Biochemist: The site on this Hyphomicrobiales transporter sets greasy leucine and valine side chains among charges of both signs. How does an antibody Fv cover the former while finding partners for the latter?

The target sequence is: MRFSARNILSGTILKVTRGATTAHVVVEVAPGRILTASITTEAVDDLDLRVGMAVAAVIKASDVMIAID

The starting Fv is: VH: EVQLQESGPGLVKPGGSLSLSCAASGFTFSDFAMSWVRQTPERGLEWVAYIFQLGSTTYAPSTVKGRFTVSRDNAKNTLYLQMNSLTSEDTAVYYCAAILYPNGKQITYWGQGTLVTVSS VL: DIQMTQSPASLSASVGDRVTITCRASENIYKYLAWYQQKPGKSPKLLVYNAKTLQEGVPSRFSGSGSGTDFSLTISSLQPEDFATYYCQHEYSLPYTFGSGTKLEIK

Computed backbone of the complex, before any changes:
């Protein structure tokens, strides 16, 4: 499978928190660096996402914000 | 050939410290989450440490939190457990274990175990 | 922490018997339950993961069942090599706790 998204970050799932409709999946993409995804609980179940699983975070370039101090 | 080999047995006095190591071969060590599990005849199997693939995130149960520290060196394919403030309750066989969840399956490897004795 | 209550603590059975071991979680762990077999002097061996999925190389006489909080392991026709201690473990959320074990002995 190929994606048009420009940001694809390999990582490992650290935590899955299931809500009624929405789940949060925390992914470690580098030492001490995490990303949090908000996806449907159905997607978590359909993909069988679990702690310790190797995944990729896929992010559209337009969804990346740049901040400075 | 997959192999996980814990460091040799240890004897330590109460209040003392001991470091365990586990050497891995025959698989891609950095792909696996690693853990330490201990066992006694009376209490059975008890999980005592877990470390994620990159080595930055770890967990320990309340029974050992603050006393046991897990770490890994992915360049040396080695898992470590630092055990401090030991008591007789910590006497057990200590296993290292490796877990990976590829494509909805599970791959799990175990070491042979090493005896740690905490005694006067 | 999620507690795993395993029963019975010990069980005597004869070759050819059907045996069932149970495990109850204190919270919903969905399907994320593993069963291990351990023989004296050996490390644990994974038999079943995700409650019902047999590990590769495990004989078909072993089966897992359940979801949520109540789980069981069944051996449909006990063989001499099945006399061992069996442990359940949840793998839903850290810490991954084990049941207290069931020692299966020859009658």
């Amino acid at each position: 499978m190929r994606f048009s998204a420009r940001n694809i970050l390999s990582g490992t799932i650290l935590k899955v928190t299931r809500g009624a409709t929405t789940a949060h999946v925390v992914v470690e993409v580098a030492p001490g660096r995490i990303l949090t995804a908000s996806i449907t609980t159905e997607a978590v179940d359909d993909l069988d996402l679990r702690v310790g699983m190797a995944v990729a975070a896929v992010i559209k370039a337009s969804d990346v914000m740049i901040a400075i101090d | 050939e997959v192999q996980l080999q814990e460091s040799g047995p240890g004897l330590v006095k109460p209040g003392g410290s001991l470091s365990l190591s586990c050497a891995a071969s025959g698989f891609t060590f950095s792909d696996f989450a690693m853990s330490w599990v201990r066992q006694t005849p009376e209490r059975g199997l008890e999980w005592v440490a877990y470390i994620f693939q990159l080595g930055s995130t770890t967990y320990a149960p309340s029974t050992v939190k603050g006393r046991f520290t897990v770490s890994r060196d992915n360049a040396k394919n080695t898992l470590y457990l630092q055990m401090n403030s030991l008591t007789s309750e910590d006497t057990a066989v200590y296993y290292c274990a490796a877990i990976l969840y590829p494509n909805g399956k599970q791959i799990t490897y175990w070491g042979q175990g090493t005896l740690v004795t905490v005694s006067s | 922490d999620i507690q795993m209550t395993q029963s019975p603590a010990s069980l005597s059975a004869s070759v050819g018997d059907r045996v069932t071991i149970t495990c109850r979680a204190s919270e919903n762990i969905y399907k994320y339950l593993a069963w291990y077999q351990q023989k004296p002097g050996k490390s644990p061996k994974l038999l079943v993961y995700n409650a019902k999925t047999l590990q590769e190389g495990v004989p078909s006489r072993f089966s897992g069942s359940g979801s949520g909080t109540d789980f069981s392991l069944t051996i449909s026709s006990l063989q001499p090599e099945d006399f061992a201690t069996y442990y359940c473990q949840h793998e839903y959320s850290l810490p991954y706790t084990f049941g207290s074990g069931t020692k299966l002995e020859i009658k």

Structural biologist: At the outset, the heavy chain (HC) lies over target Leu14 and Val51 and reaches Glu28, while the light chain (LC) meets target Arg18, Asp48 and Arg50. Numbering runs sequentially along each chain, not by an antibody scheme. All structures and binding effects here are computed, and none has been checked by experiment.

Biochemist: The first step is HC Tyr101Ile/LC Tyr92Arg. What happens?

Structural biologist: Computed binding goes down. HC Tyr101, in CDR-H3, originally rests against target Arg50 and Gly52, while LC Tyr92, in CDR-L3, grazes Arg18. The variant cannot be placed reliably, so its contacts are unknown. Losing a broad ring could hurt, as could bringing arginine near arginine.

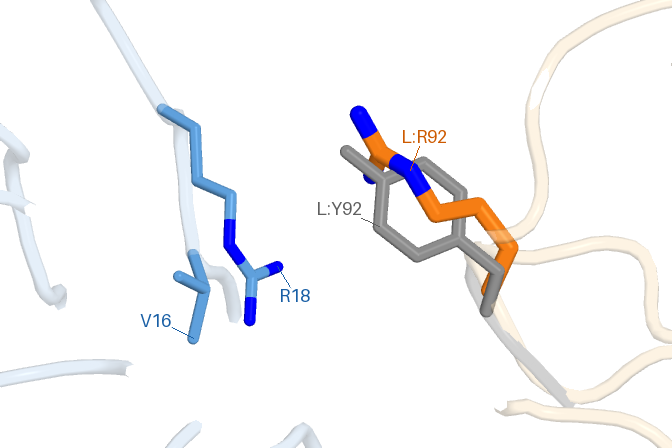
LC Tyr92Arg, laid onto the earlier design's pose near target Val16 and Arg18, with the old side chain gray, the new one orange and target residues blue. Dashes in these pictures mark polar contacts in a single prediction; the text goes by what most predictions agree on, which may be fewer bonds.

Biochemist: What about HC Phe52Val/LC Tyr32Trp?

Structural biologist: Computed binding goes down sharply. HC Phe52, in CDR-H2, covers target Leu14 and Val51. LC Tyr32, in CDR-L1, hydrogen-bonds to Arg18 and Asp48 and leans on Arg50. No dependable pose emerges, but valine may be too short, and tryptophan is bulkier and lacks the hydroxyl.

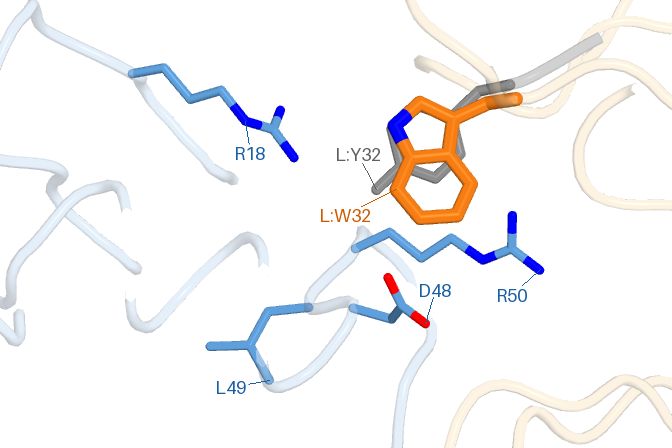
LC Tyr32Trp with target Arg18, Asp48, Leu49 and Arg50.

Biochemist: And HC Ser56Ala/LC Ser93Asp?

Structural biologist: Computed binding holds about level. HC position 56 gives up its contact with target Pro31 and its hydrogen bond to the Gly32 backbone, and neighboring HC Thr57 lets go of Leu14 and Glu28. Meanwhile LC Asp93 forms a salt bridge with target Lys15, where serine had no lasting contact. Gain and loss may cancel, and the starting design stays the incumbent, our best so far.

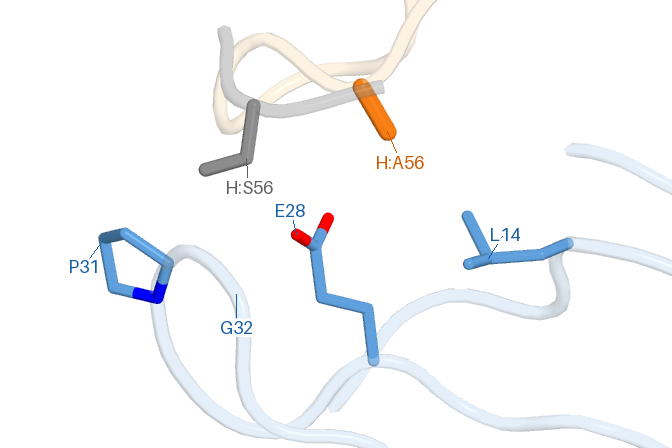
HC Ser56Ala with target Leu14, Glu28, Pro31 and Gly32.

Biochemist: How does HC Leu54Gly/Ser56Phe fare?

Structural biologist: Down goes computed binding. In the incumbent, HC Leu54 lies across target Glu28, Ala30 and Pro31, with HC Ser56 close by. The variant's placement is uncertain. Glycine presumably leaves that surface bare, and phenylalanine may crowd a spot where a small polar group fits.

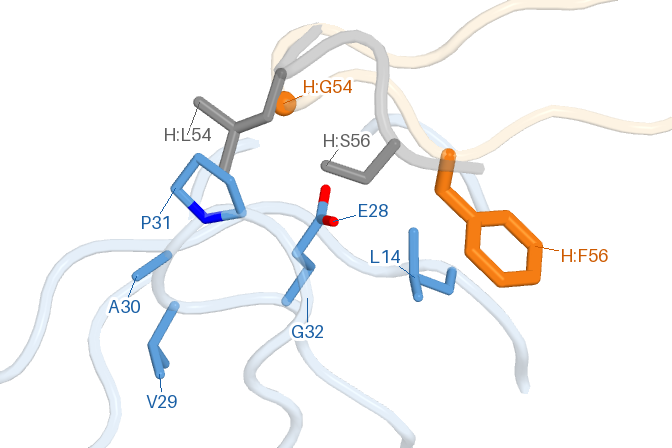
HC Leu54Gly/Ser56Phe with target Leu14, Glu28 and Val29 through Gly32.

Biochemist: Next is HC Gln53His/LC Tyr96Glu.

Structural biologist: Computed binding goes down, without a trustworthy pose to inspect. HC Gln53 hydrogen-bonds to the backbone of target Gly52, which a stiffer histidine might not reach. LC Tyr96 brushes target Val51, a poor neighbor for a carboxylate. Either could be responsible.

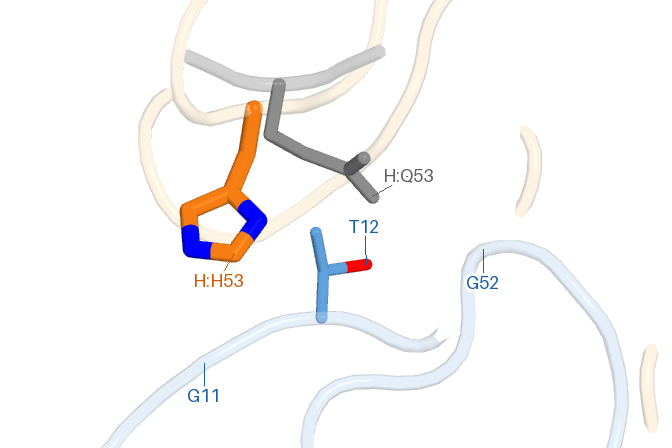
HC Gln53His with target Gly11, Thr12 and Gly52.

Biochemist: What does HC Ile107Thr/LC Ser93Asp do?

Structural biologist: Computed binding goes up, and this becomes the incumbent. LC Asp93 again pairs with target Lys15. LC Tyr30, Tyr32 and Tyr92 gain hydrogen bonds to the backbone of target Arg18, Leu49 and Val16, respectively, though Tyr32 loses Asp48. HC position 107 has no persistent target contact either way. The salt bridge is an appealing explanation, now that HC Ser56 is intact, but the threonine could contribute indirectly.

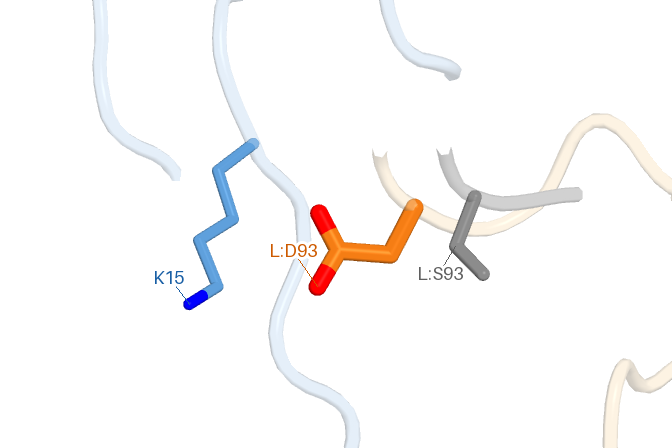
LC Ser93Asp with target Lys15.

Biochemist: On that background, what of HC Ala33Leu/LC Tyr92Asp?

Structural biologist: There is little change in computed binding, so neither is kept. The leucine, in CDR-H1, just reaches target Gly52. LC Asp92 loses the tyrosine's backbone hydrogen bonds to Val16 and Arg18 and forms no salt bridge with that arginine. Elsewhere, LC Tyr32 regains Asp48 and LC Leu94 meets Val51, which may compensate.

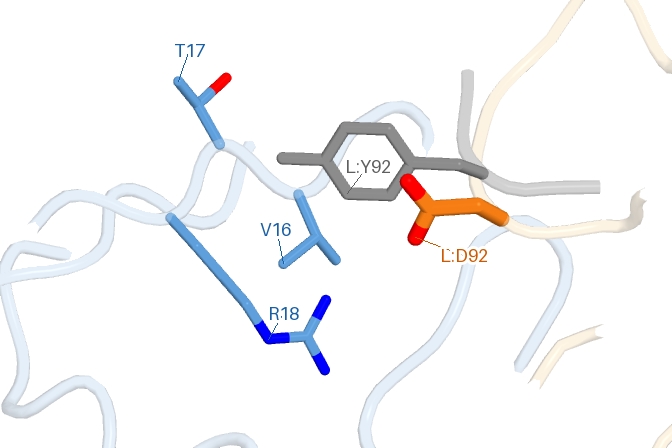
LC Tyr92Asp with target Val16, Thr17 and Arg18.

Biochemist: And HC Ala33Leu/LC Tyr96Phe?

Structural biologist: This pair sends computed binding up, and both changes are carried forward. LC Phe96 settles against target Val51, which the tyrosine only brushed, and LC Leu94 joins it. The recently gained backbone hydrogen bonds disappear, while LC Tyr32 returns to Asp48. HC Leu33 still only skims Gly52. Removing a hydroxyl beside valine plausibly improves the nonpolar fit, although the phenylalanine is not tested alone.

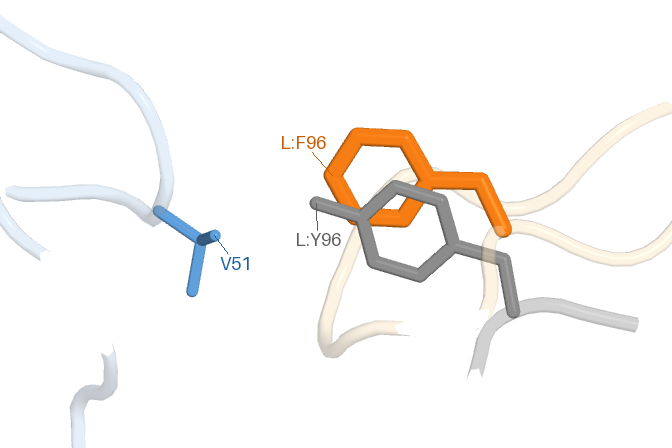
LC Tyr96Phe with target Val51.

Biochemist: What comes of HC Gln53Asn/LC Lys31Arg?

Structural biologist: Computed binding goes down. HC Gln53 touches target Thr12 and bonds to the Gly52 backbone, whereas asparagine bonds to Thr12 and misses Gly52. LC Arg31 preserves the lysine's salt bridge with target Asp48. I infer that glutamine's reach matters, which would fit the histidine result too.

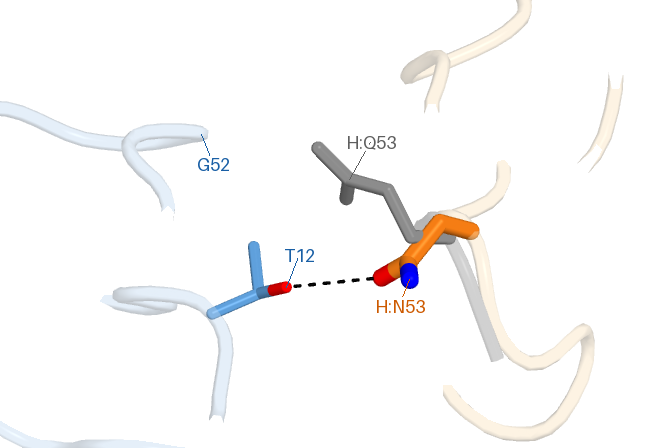
HC Gln53Asn with target Thr12 and Gly52.

Biochemist: Then HC Thr57Ala/LC Tyr32Asp?

Structural biologist: Computed binding goes down here as well. HC Ala57 loses threonine's contact with target Leu14 and its hydrogen bond to Glu28. LC Asp32 gains a salt bridge with Arg50, but sacrifices the tyrosine's hydrogen bonds and sits close to the like-charged Asp48. With opposite charges so near each other on the target, attracting one can mean repelling the other.

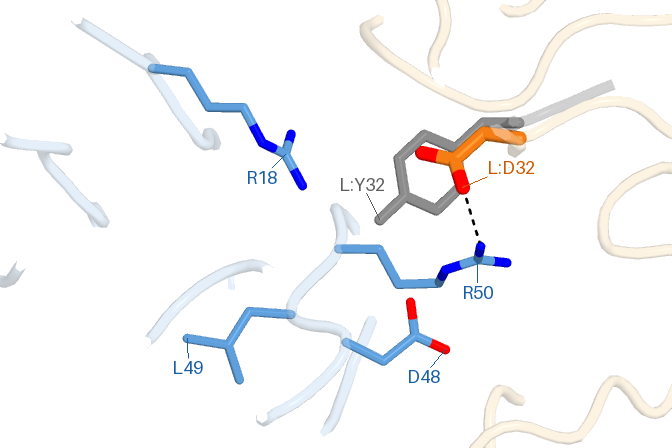
LC Tyr32Asp with target Arg18, Asp48, Leu49 and Arg50.

Biochemist: How about HC Thr57Leu/Gly104Arg?

Structural biologist: The pair takes computed binding down. HC Leu57 touches target Leu14 and Glu28 but cannot supply threonine's hydrogen bond. HC Arg104 lies against Asp48, which glycine hardly reached, and bonds to the Asp46 backbone, while LC Tyr32 loses Asp48 and LC Leu94 loses Val51. The arginine may disturb existing contacts, or the missing hydroxyl may matter, as with alanine.

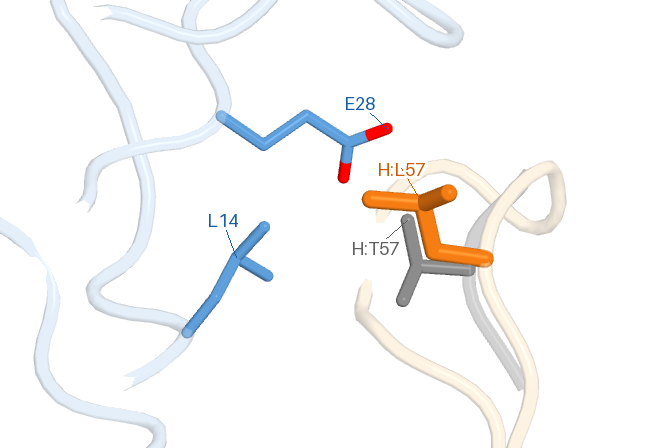
HC Thr57Leu with target Leu14 and Glu28.

Biochemist: What follows from HC Leu54Arg/LC Leu94Tyr?

Structural biologist: Computed binding goes down. Where HC Leu54 lay against target Glu28 and Ala30, arginine runs along Val29 to Pro31 and bonds to the backbone of Ser10, Glu28 and Val29. LC Tyr94, however, makes only glancing contact with Val51, where leucine fitted, and LC Tyr32 loses Asp48. The new hydrogen bonds may not repay the looser fit and the cost of taking a charge out of water.

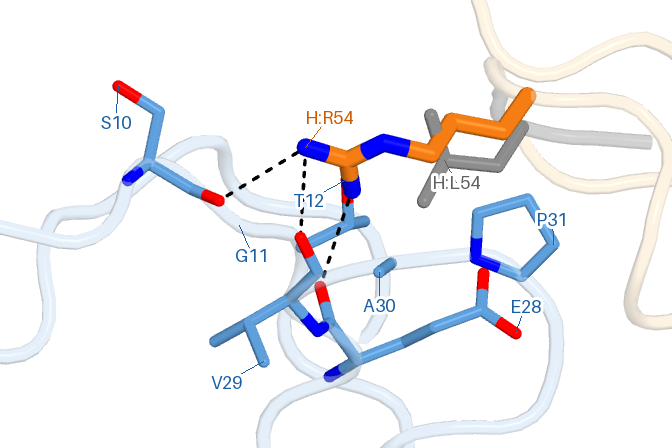
HC Leu54Arg with target Ser10 through Thr12 and Glu28 through Pro31.

Biochemist: And LC Tyr30Asn/Leu94Ile?

Structural biologist: Computed binding is essentially unchanged, and the incumbent stands. LC Ile94 sits against target Val51 as leucine does. LC Asn30 only grazes Arg18, on which the tyrosine rested, and LC Tyr32 loses its bond to that arginine. Close contact with Arg18 seems dispensable.

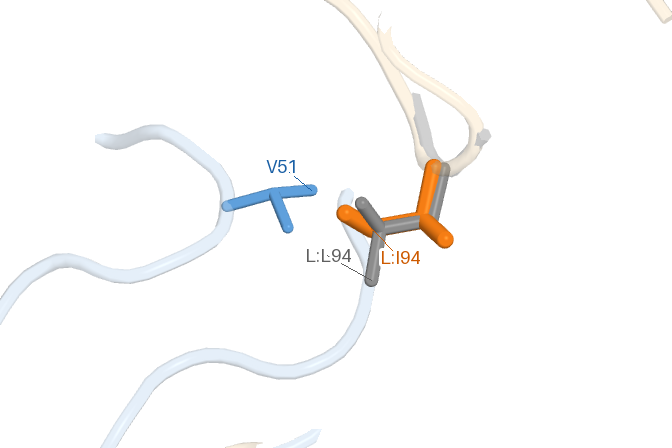
LC Leu94Ile with target Val51.

Biochemist: What is the result for HC Ser56Gly/LC Tyr32Ile?

Structural biologist: Computed binding goes down a long way. HC Ser56, which in this incumbent bonds to target Glu28 and touches Pro31, becomes a glycine with only faint contacts. LC Ile32 loses the bonds to Arg18 and Asp48 and scarcely meets Arg50. Every replacement of LC Tyr32 accompanies a decline, suggesting that ring and hydroxyl are useful together, though a second change is always present.

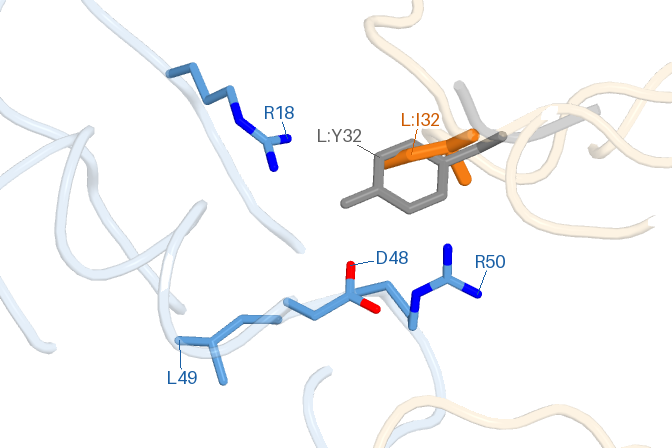
LC Tyr32Ile with target Arg18, Asp48, Leu49 and Arg50.

Biochemist: What about HC Leu100Arg/LC Thr53Ser?

Structural biologist: Computed binding goes up, giving a new incumbent. Neither position, in CDR-H3 and CDR-L2 respectively, holds a contact with the target before or after. HC Phe52 even loses touch with target Thr12, and LC Tyr32 with Arg18. The contacts do not explain this gain.

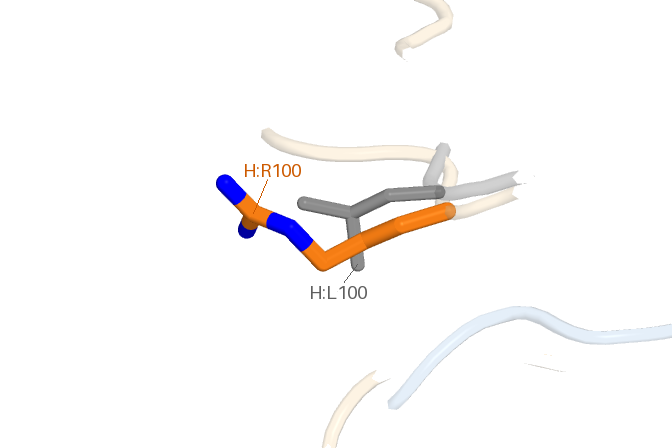
HC Leu100Arg, with no target residue near enough to be drawn.

Biochemist: And LC Ile29Val/Tyr92Asp?

Structural biologist: Computed binding stays about where it is, so these are not adopted. LC position 29 makes no sustained target contact, and position 92 only skims Arg18 and Val51 with either side chain. As before, aspartate there finds no salt bridge.

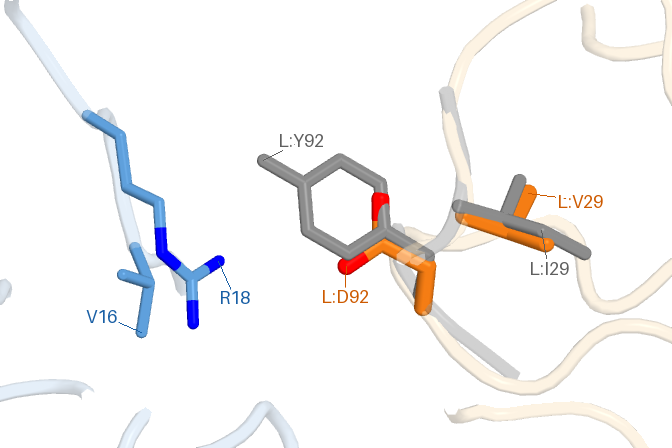
LC Ile29Val/Tyr92Asp with target Val16 and Arg18.

Biochemist: Which design comes out best overall?

Structural biologist: The one carrying HC Ala33Leu/Leu100Arg/Ile107Thr and LC Thr53Ser/Ser93Asp/Tyr96Phe. Its computed binding is far above the start, with moderate confidence in the modeled interface.

Its sequence is: VH: EVQLQESGPGLVKPGGSLSLSCAASGFTFSDFLMSWVRQTPERGLEWVAYIFQLGSTTYAPSTVKGRFTVSRDNAKNTLYLQMNSLTSEDTAVYYCAAIRYPNGKQTTYWGQGTLVTVSS VL: DIQMTQSPASLSASVGDRVTITCRASENIYKYLAWYQQKPGKSPKLLVYNAKSLQEGVPSRFSGSGSGTDFSLTISSLQPEDFATYYCQHEYDLPFTFGSGTKLEIK

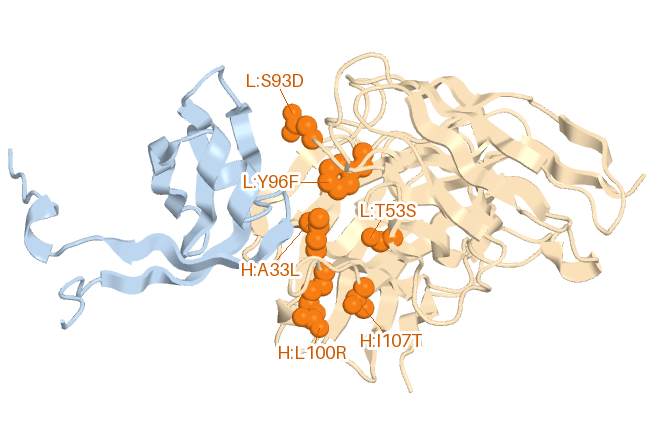
The whole final complex, with the target pale blue, the binder pale orange and side chains that differ from the start as orange spheres.

Biochemist: So what does this target want from a binder?

Structural biologist: The predictions favor nonpolar cover for target Leu14 and Val51, supplied by HC Phe52, with LC Phe96 also on Val51 and leucine or isoleucine at LC position 94. HC Leu54 covers Glu28 to Ala30. Nearby, they favor the long amide of HC Gln53 for the Gly52 backbone, and small hydroxyl side chains at HC positions 56 and 57 near Glu28.

For the target's charges, they favor LC Asp93 opposite Lys15, LC Lys31 opposite Asp48, and LC Glu91 and Asn50 at Arg50. HC Tyr101 and LC Tyr32 lay their rings against that arginine, and the latter also bonds to Asp48.

They disfavor replacing LC Tyr32, shrinking HC Phe52, Gln53 or Leu54, and placing an acid beside target Asp48 or Val51. Since the changes come in pairs, these preferences remain inferences, and an added hydrogen bond or salt bridge does not by itself ensure better predicted binding.